Biochemist: The target is DEP domain-containing protein 1: GSSGSSGYRATKLWNEVTTSFRAGMPLRKHRQHFKKYGNCFTAGEAVDWLYDLLRNNSNFGPEVTRQQTIQLLRKFLKNHVIEDIKGRWGSENVDDNNQLFRFPA

The starting design is a 78-residue minibinder: EEEKISEEEVKKFFEEKFEELLKEMAEEEGLSLEEKIERIFDELFYEFEKKWPNVPPSHRPEAIILLFDLFFEFLEKQ

Here is the predicted structure of the unmutated complex.
């Protein structure tokens, strides 16, 4: 098979997934301790939404798992697609929990 | 039970192939380094599929995610 004109491109797929995630991920107000944070989401909310997105993408397919989804979300944090609520990024410290994240400005 | 592909094995494959492809692309005129890297990355995905043609569907998402990681790491170094 040839590459190129009819085929998949890795950068195109990355842009498709990250753009869809940014455009469609519901942002909410959340409380942590006594503080309120706006325009954010929990890791769990992101995993749920992204999992559904990936399952419906032909490149990933219906056999994608939640753990694989968590792995992609970790790459989003590593590459500044998202950041934690304090604006930190670059690590892979994401699990399926109530930790808060946001999109960078 | 046991994965056919390890992350370490794929990383090594991509590092070796990336450098080979970059050398081949060095003679392309009119392209920036970034454009060459993007074309090389698309070719690497094709090379990956040739190297591991029997990857189970359950493992393809991990491979794709690793490719994203390696692309950005290599781009940062160039």
């Amino acid at each position: 098979g040839s590459s190129g004109s009819s085929g998949y491109r890795a950068t195109k797929l990355w842009n498709e997934v990250t753009t869809s995630f940014r455009a469609g991920m519901p942002l909410r107000k959340h409380r942590q301790h006594f503080k309120k944070y706006g325009n954010c989401f929990t890791a769990g909310e992101a995993v749920d939404w992204l999992y559904d997105l990936l399952r419906n993408n032909s490149n990933f397919g219906p056999e994608v798992t939640r753990q694989q989804t968590i792995q992609l979300l970790r790459k989003f944090l590593k590459n500044h697609v998202i950041e934690d609520i304090k604006g930190r990024w670059g690590s892979e410290n994401v699990d399926d929990n109530n930790q808060l994240f946001r999109f960078p400005a | 039970e046991e994965e056919k592909i390890s992350e370490e094995e794929v990383k090594k494959f991509f590092e070796e192939k990336f450098e080979e492809l970059l050398k081949e692309m060095a003679e392309e005129e009119g392209l920036s380094l970034e454009e060459k890297i993007e074309r090389i990355f698309d070719e690497l995905f094709y090379e990956f599929e040739k190297k591991w043609p029997n990857v189970p569907p359950s493992h393809r998402p991990e491979a794709i995610i690793l490719l994203f990681d390696l692309f950005f790491e290599f781009l940062e170094k160039q």

Where do they meet?

Structural biologist: Mostly along the binder's third helix, with help from its second. They cover a hydrophobic patch formed by the target's Leu13, Trp14, Phe60 and Leu72, bordered by its loop around Ala10 and its polar Gln68 and Lys75. Every structure and outcome here is a computed view, not a lab result.

Biochemist: The starting design is our first template, the binder we change and compare against. Do Ile64 to Leu and Phe68 to Trp make it a better binder?

Structural biologist: No, a worse one by prediction. In the third helix, Ile64 rests on the target's Leu13, Asn59 and Phe60, and Phe68 on its Leu13, Trp14 and Leu72. The variant has no reliable pose, but different branching or a larger ring might disturb that fit.

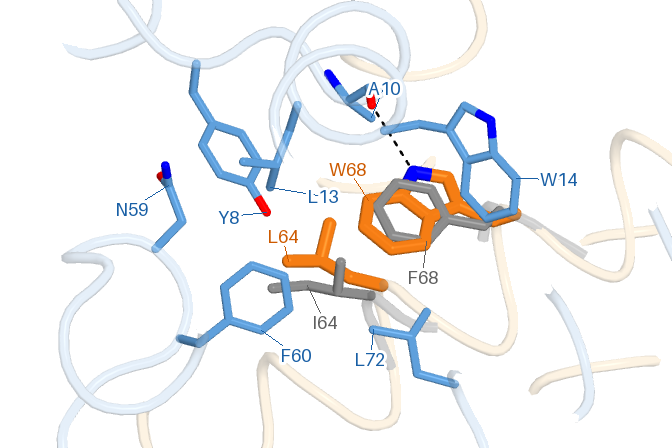
Ile64 to Leu and Phe68 to Trp near the target's Leu13, Trp14 and Phe60, with old side chains gray, new ones orange and target residues blue. Throughout, dashed lines are the polar contacts of just the one model drawn; the text counts only contacts that most of the models share.

Biochemist: Do Ile64 to Ala and Ile65 to Val improve complementarity?

Structural biologist: No, predicted binding worsens greatly. Ile65 normally lies against the target's Leu72 and Lys75. Both changes remove carbon, plausibly leaving the patch underfilled, though the variant can't be placed with confidence.

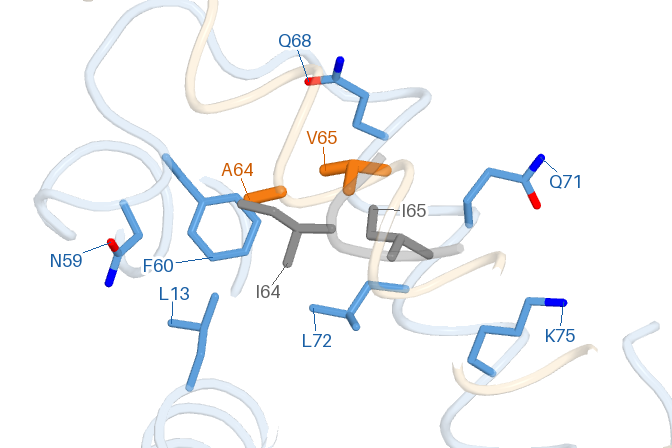
Ile64 to Ala and Ile65 to Val near the target's Leu13, Phe60, Leu72 and Lys75.

Biochemist: Do Glu62 to Tyr and Phe68 to Met make the association less stable?

Structural biologist: Yes, it is computed to be less stable. Glu62 lies against the target's Gln68, and flexible methionine may cover the patch less well than Phe68's flat ring. With the pose uncertain, that remains a guess.

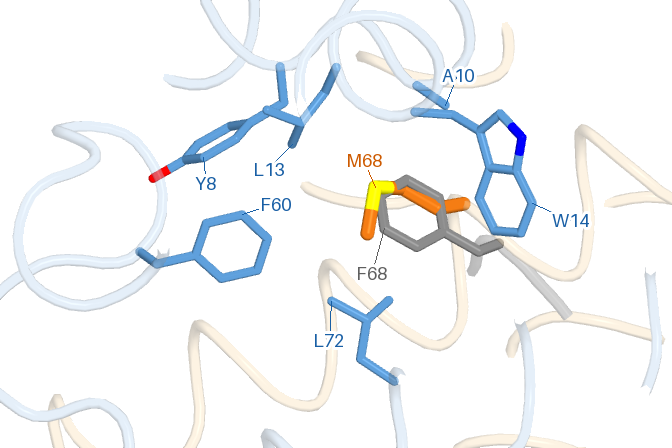
Phe68 to Met near the target's Leu13, Trp14 and Leu72.

Biochemist: Tell me whether Ile64 to Val with Asp69 to Glu gains or loses affinity.

Structural biologist: It loses predicted affinity. Asp69 forms salt bridges with the target's Lys75 and Lys78, near its Glu92. Glutamate keeps the charge but moves it outward, while valine offers less packing surface. No clear pose emerges to tell these effects apart.

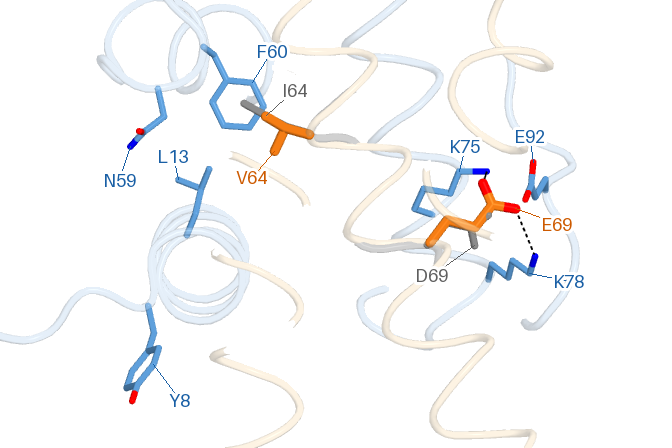
Ile64 to Val and Asp69 to Glu near the target's Phe60, Lys75, Lys78 and Glu92.

Biochemist: Say whether Phe41 to Met with Glu62 to Phe hurts or helps.

Structural biologist: It hurts modelled binding. The second helix loses the ring that touches the target's Ala10, and a nonpolar ring replaces the acid beside its Gln68. Either could matter; the new contacts are unresolved.

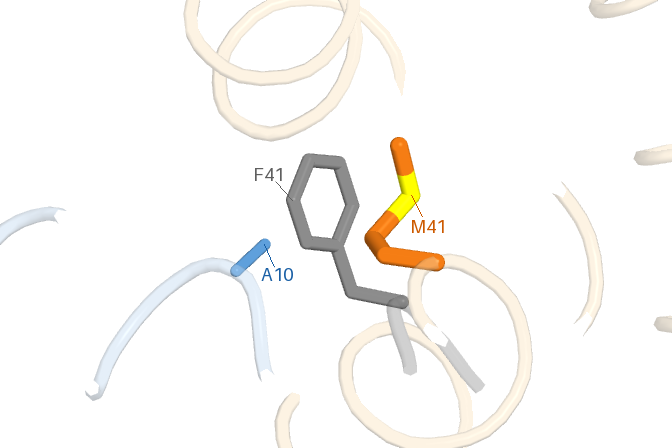
Phe41 to Met near the target's Ala10.

Biochemist: Do Phe41 to Leu and Asp69 to Ile make a better binder?

Structural biologist: No, a much worse one is predicted, with no dependable pose. Isoleucine cannot form Asp69's salt bridges to the target's lysines, a likely cost, but Phe41's ring disappears too.

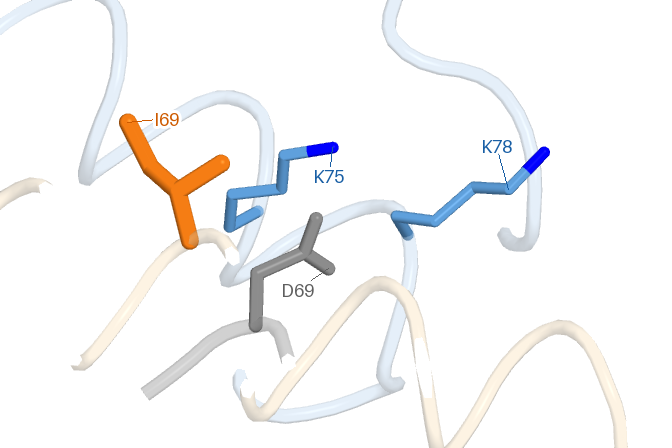
Asp69 to Ile near the target's Lys75 and Lys78.

Biochemist: Do Phe72 to Tyr and Glu73 to Met improve the fit?

Structural biologist: No, modelled binding probably worsens. Tyr72 keeps the packing against the target's Trp14 and Asn79 and adds a hydrogen bond to Trp14, while binder position 73 makes no lasting contact either way. These contacts don't explain a loss, and we keep the starting template.

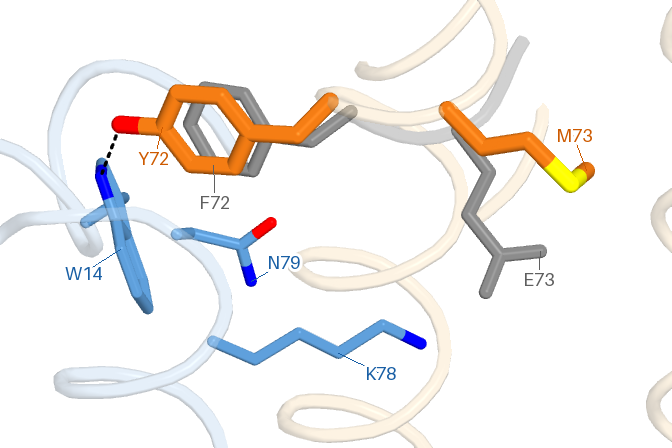
Phe72 to Tyr and Glu73 to Met near the target's Trp14, Lys78 and Asn79.

Biochemist: Do Phe45 to Leu and Lys77 to Glu destabilize the association?

Structural biologist: No, it becomes far more stable in the prediction, and this variant is the new template. Phe45, in the second helix, touches the target's Tyr8, whereas Leu45 has no persistent partner; neither residue at binder position 77 has one. The contacts don't account for the gain. A smaller side chain might let the helix settle differently, or the added negative charge might suit this lysine-bearing surface.

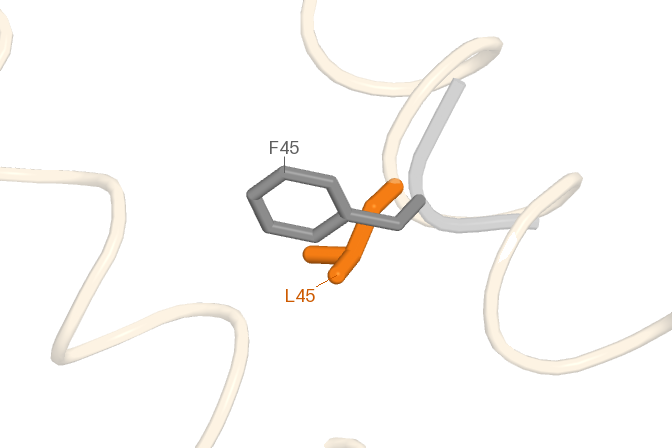
Phe45 to Leu, with the old binder laid onto the new pose and no target residue close enough to draw.

Biochemist: On that template, does Pro61 to Ile with Phe68 to Met gain or lose affinity?

Structural biologist: It loses much of its predicted affinity. Ile61 keeps proline's contacts with the target's Phe60, Val64 and Gln68 and adds Leu54. But where Phe68 spans the whole hydrophobic patch, Met68 touches only the target's Trp14. The binder shifts, and its Glu38 and Phe41 let go of the target's Lys12 and Thr11, respectively.

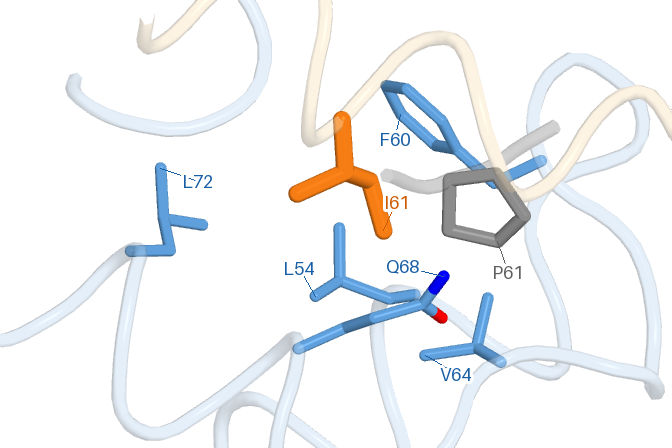
Pro61 to Ile near the target's Leu54, Phe60, Val64 and Gln68.

Biochemist: Do Phe41 to Leu, Arg60 to Trp and Ile64 to Leu hurt or help?

Structural biologist: They hurt badly in the prediction. In this template, Phe41 and Ile64 both press on the target's Leu13, and Arg60 hydrogen-bonds to its Asn59 backbone. Altering all these supports together leaves no trustworthy pose and no single culprit.

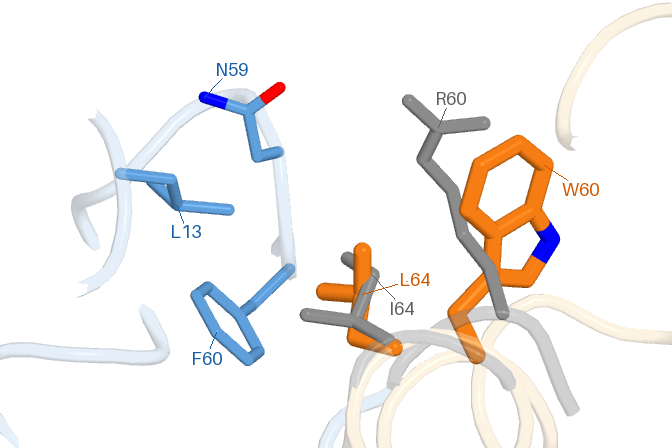
Ile64 to Leu and Arg60 to Trp near the target's Leu13, Asn59 and Phe60, with the variant laid onto the earlier design's pose.

Biochemist: Is the binder better with Pro57 to Lys and Phe68 to Met?

Structural biologist: No, it is predicted to be far worse. Binder position 57 only grazes the target's Glu63 either way. Met68 misses the target's Leu72, while the binder's Phe41 and Ile64 lose the target's Leu13 and Arg60 loses its backbone bond. A new salt bridge from the binder's Glu73 to the target's Lys78 apparently can't compensate.

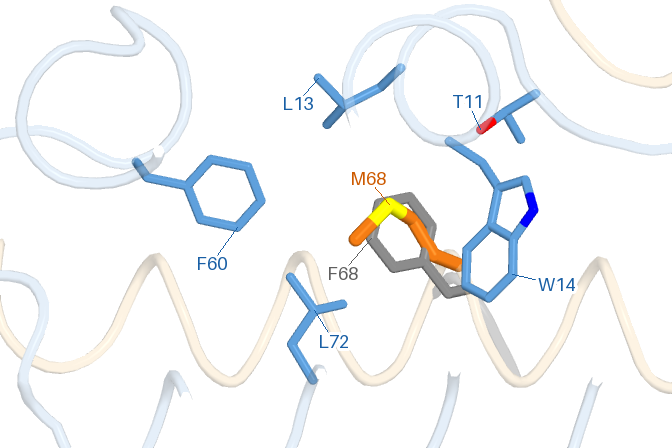
Phe68 to Met near the target's Leu13, Trp14, Phe60 and Leu72.

Biochemist: Do Glu1 to Gln, His59 to Tyr and Ile65 to Met improve complementarity?

Structural biologist: Yes, predicted binding improves, and all three enter the template. Binder positions 1 and 59 have no stable target contact before or after. Met65 keeps the contacts with the target's Leu72 and Lys75, where a long, flexible chain may fit well, though it can't take sole credit. The gain comes even though the binder's Asp69 loses its salt bridge to the target's Lys78.

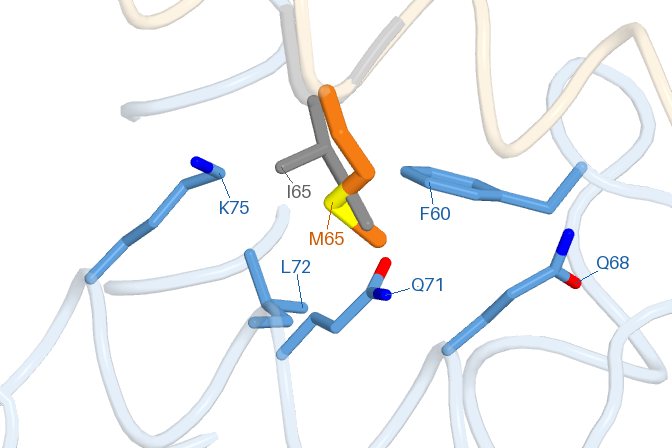
Ile65 to Met near the target's Gln68, Gln71, Leu72 and Lys75.

Biochemist: Do Glu38 to Asn and Arg60 to Glu make the association less stable?

Structural biologist: Yes, far less stable, as computed. In the second helix, the shorter Asn38 still bonds to the target's Lys12 backbone but loses the hydrogen bond to its Tyr8. Glu60 merely brushes the target's Asn59, since a carboxylate cannot donate a hydrogen bond as arginine does. Both changes also remove positive or negative charge that may have suited these loops.

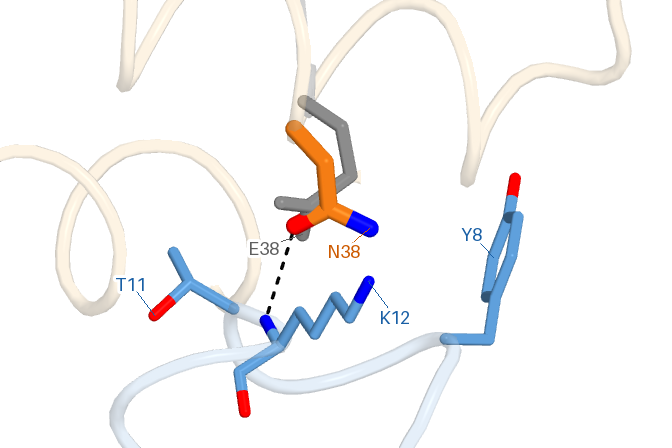
Glu38 to Asn near the target's Tyr8, Thr11 and Lys12.

Biochemist: Tell me whether Pro57 to Lys with Arg60 to Leu gains or loses affinity.

Structural biologist: Predicted affinity falls sharply, and the pose is undetermined. Pro57 lies against the target's Glu63 in this template. Leucine's side chain can't replace Arg60's bond to the target's Asn59, which may be the cost.

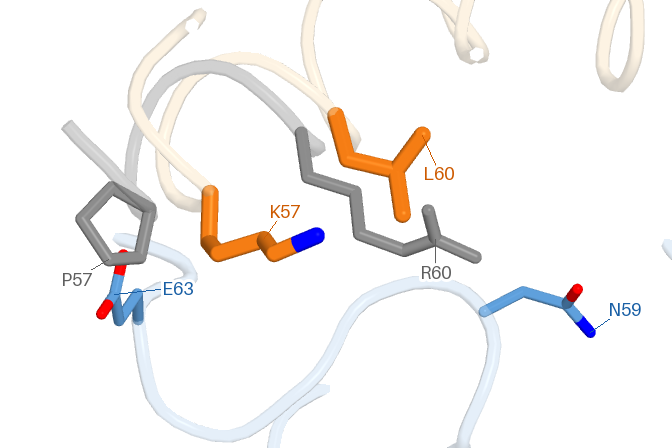
Pro57 to Lys and Arg60 to Leu near the target's Asn59 and Glu63.

Biochemist: Say whether Pro61 to Ile, Glu62 to Tyr and Phe68 to Met hurt or help.

Structural biologist: They greatly hurt modelled binding. Tyr62 packs against the target's Gln68, but the binder slides. Ile61 trades the target's Val64 for Leu72, and Met68 leaves its Leu13, Phe60 and Leu72 for Lys75, Phe76 and Asn79, keeping Trp14. The compact proline and rigid ring may be what hold the helix in register.

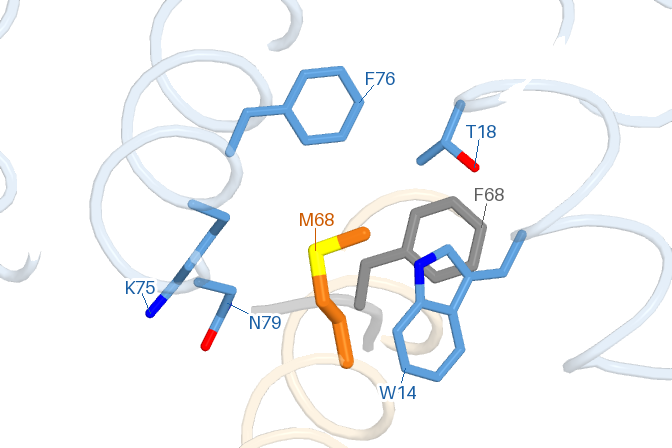
Phe68 to Met near the target's Trp14, Lys75, Phe76 and Asn79, with the old binder laid onto the new pose.

Biochemist: Do Pro57 to Lys, Arg60 to Leu and Phe71 to Arg make a better binder?

Structural biologist: No, a far worse one by prediction. Lys57 bonds to the target's Ser58 backbone, Leu60 trades the Asn59 bond for packing on the target's Phe60, and Arg71 gives up the ring's contact with its Thr11. The binder moves, and its second helix loses hold of the target's Thr11 and Lys12.

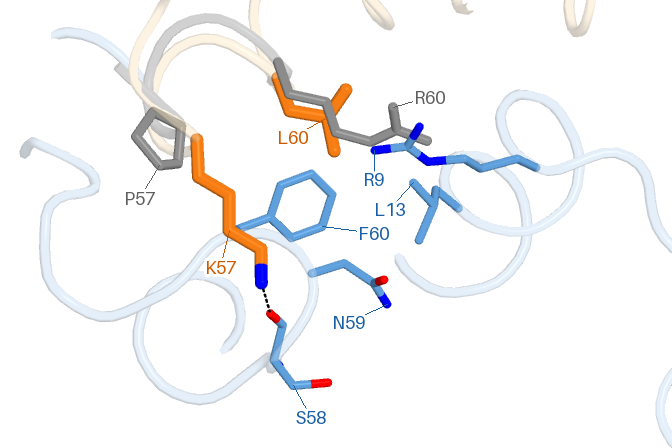
Pro57 to Lys and Arg60 to Leu near the target's Ser58, Asn59 and Phe60, with the old binder laid onto the new pose.

Biochemist: Do Phe71 to Leu, Phe72 to Tyr and Glu76 to Asp improve the fit?

Structural biologist: No, computed binding worsens greatly. Leu71 hardly reaches the target's Thr11. Tyr72 hydrogen-bonds to the target's Asn79 but leaves its Ala10 and Trp14, and Asp76 loses a faint contact with its Arg9. The new polar bond seems a poor exchange for that packing.

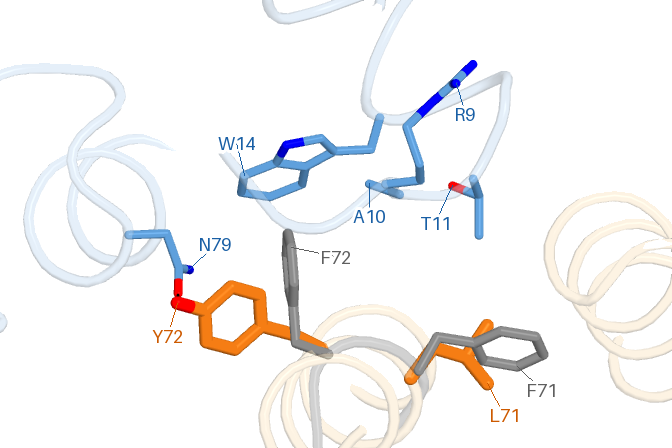
Phe71 to Leu and Phe72 to Tyr near the target's Ala10, Thr11, Trp14 and Asn79.

Biochemist: Do Tyr46 to Glu and Pro57 to Lys destabilize the association?

Structural biologist: No, it is predicted to become more stable, and both are kept. Binder position 46 has no regular target partner before or after. Lys57 lies against the target's Glu63 as proline does; the opposite charges may help, but no salt bridge appears, so the cause is unclear. The earlier losses with Lys57 may reflect the accompanying changes at binder positions 60 or 68.

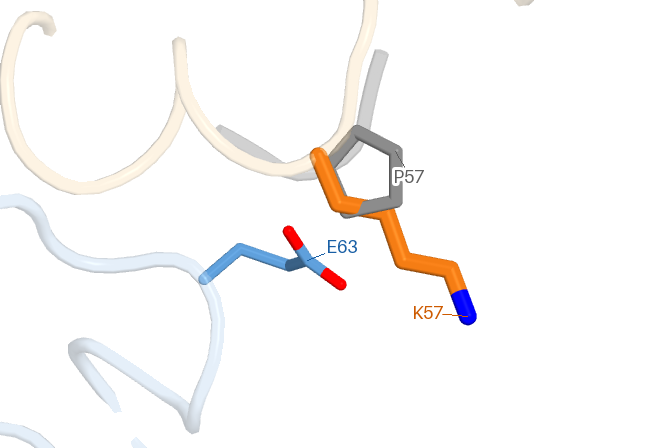
Pro57 to Lys beside the target's Glu63.

Biochemist: Which design comes out best overall?

Structural biologist: This latest one, predicted to bind far better than the start, with a confidently modelled interface. It carries Gln1, Leu45, Glu46, Lys57, Tyr59, Met65 and Glu77, and reads: QEEKISEEEVKKFFEEKFEELLKEMAEEEGLSLEEKIERIFDELLEEFEKKWPNVPKSYRPEAIMLLFDLFFEFLEEQ

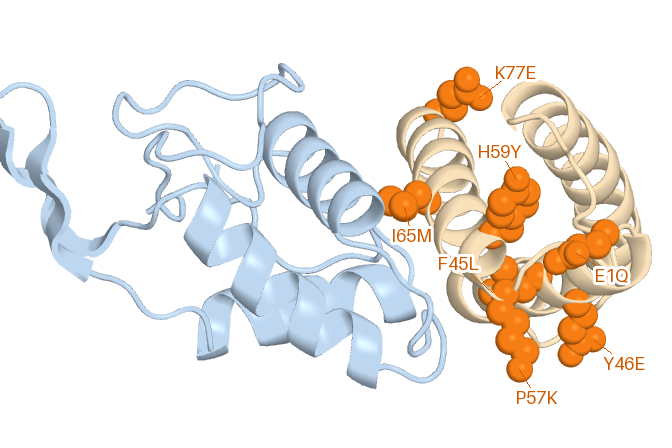
The final complex, with the target pale blue, the binder pale orange and side chains that differ from the start as orange spheres.

Biochemist: So what does this target want from a binder?

Structural biologist: The predictions favor a close hydrophobic fit, although changes always come in groups, so single-position preferences are inferences. The binder's Phe68 covers the target's Leu13, Trp14, Phe60 and Leu72, flanked by a compact Pro61, a branched Ile64 and a long Met65. The binder's Phe41 and Phe71 cover the target's Thr11, and Phe72 covers its Ala10 and Trp14.

Around that core, they favor Glu38 bonding to the target's Tyr8 and Lys12 backbone, Arg60 donating to its Asn59 backbone, Glu62 bonding to its Gln68, and Asp69 pairing with its Lys75. The largest predicted gain pairs Leu45 with Glu77, so positions without direct contacts deserve attention too.

They argue against shrinking or reshaping Ile64, replacing the phenylalanines at 41, 68, 71 and 72, putting a ring at 62, or giving up Arg60's hydrogen bond. Even a new polar contact seems not to pay when it comes with lost packing on the hydrophobic patch.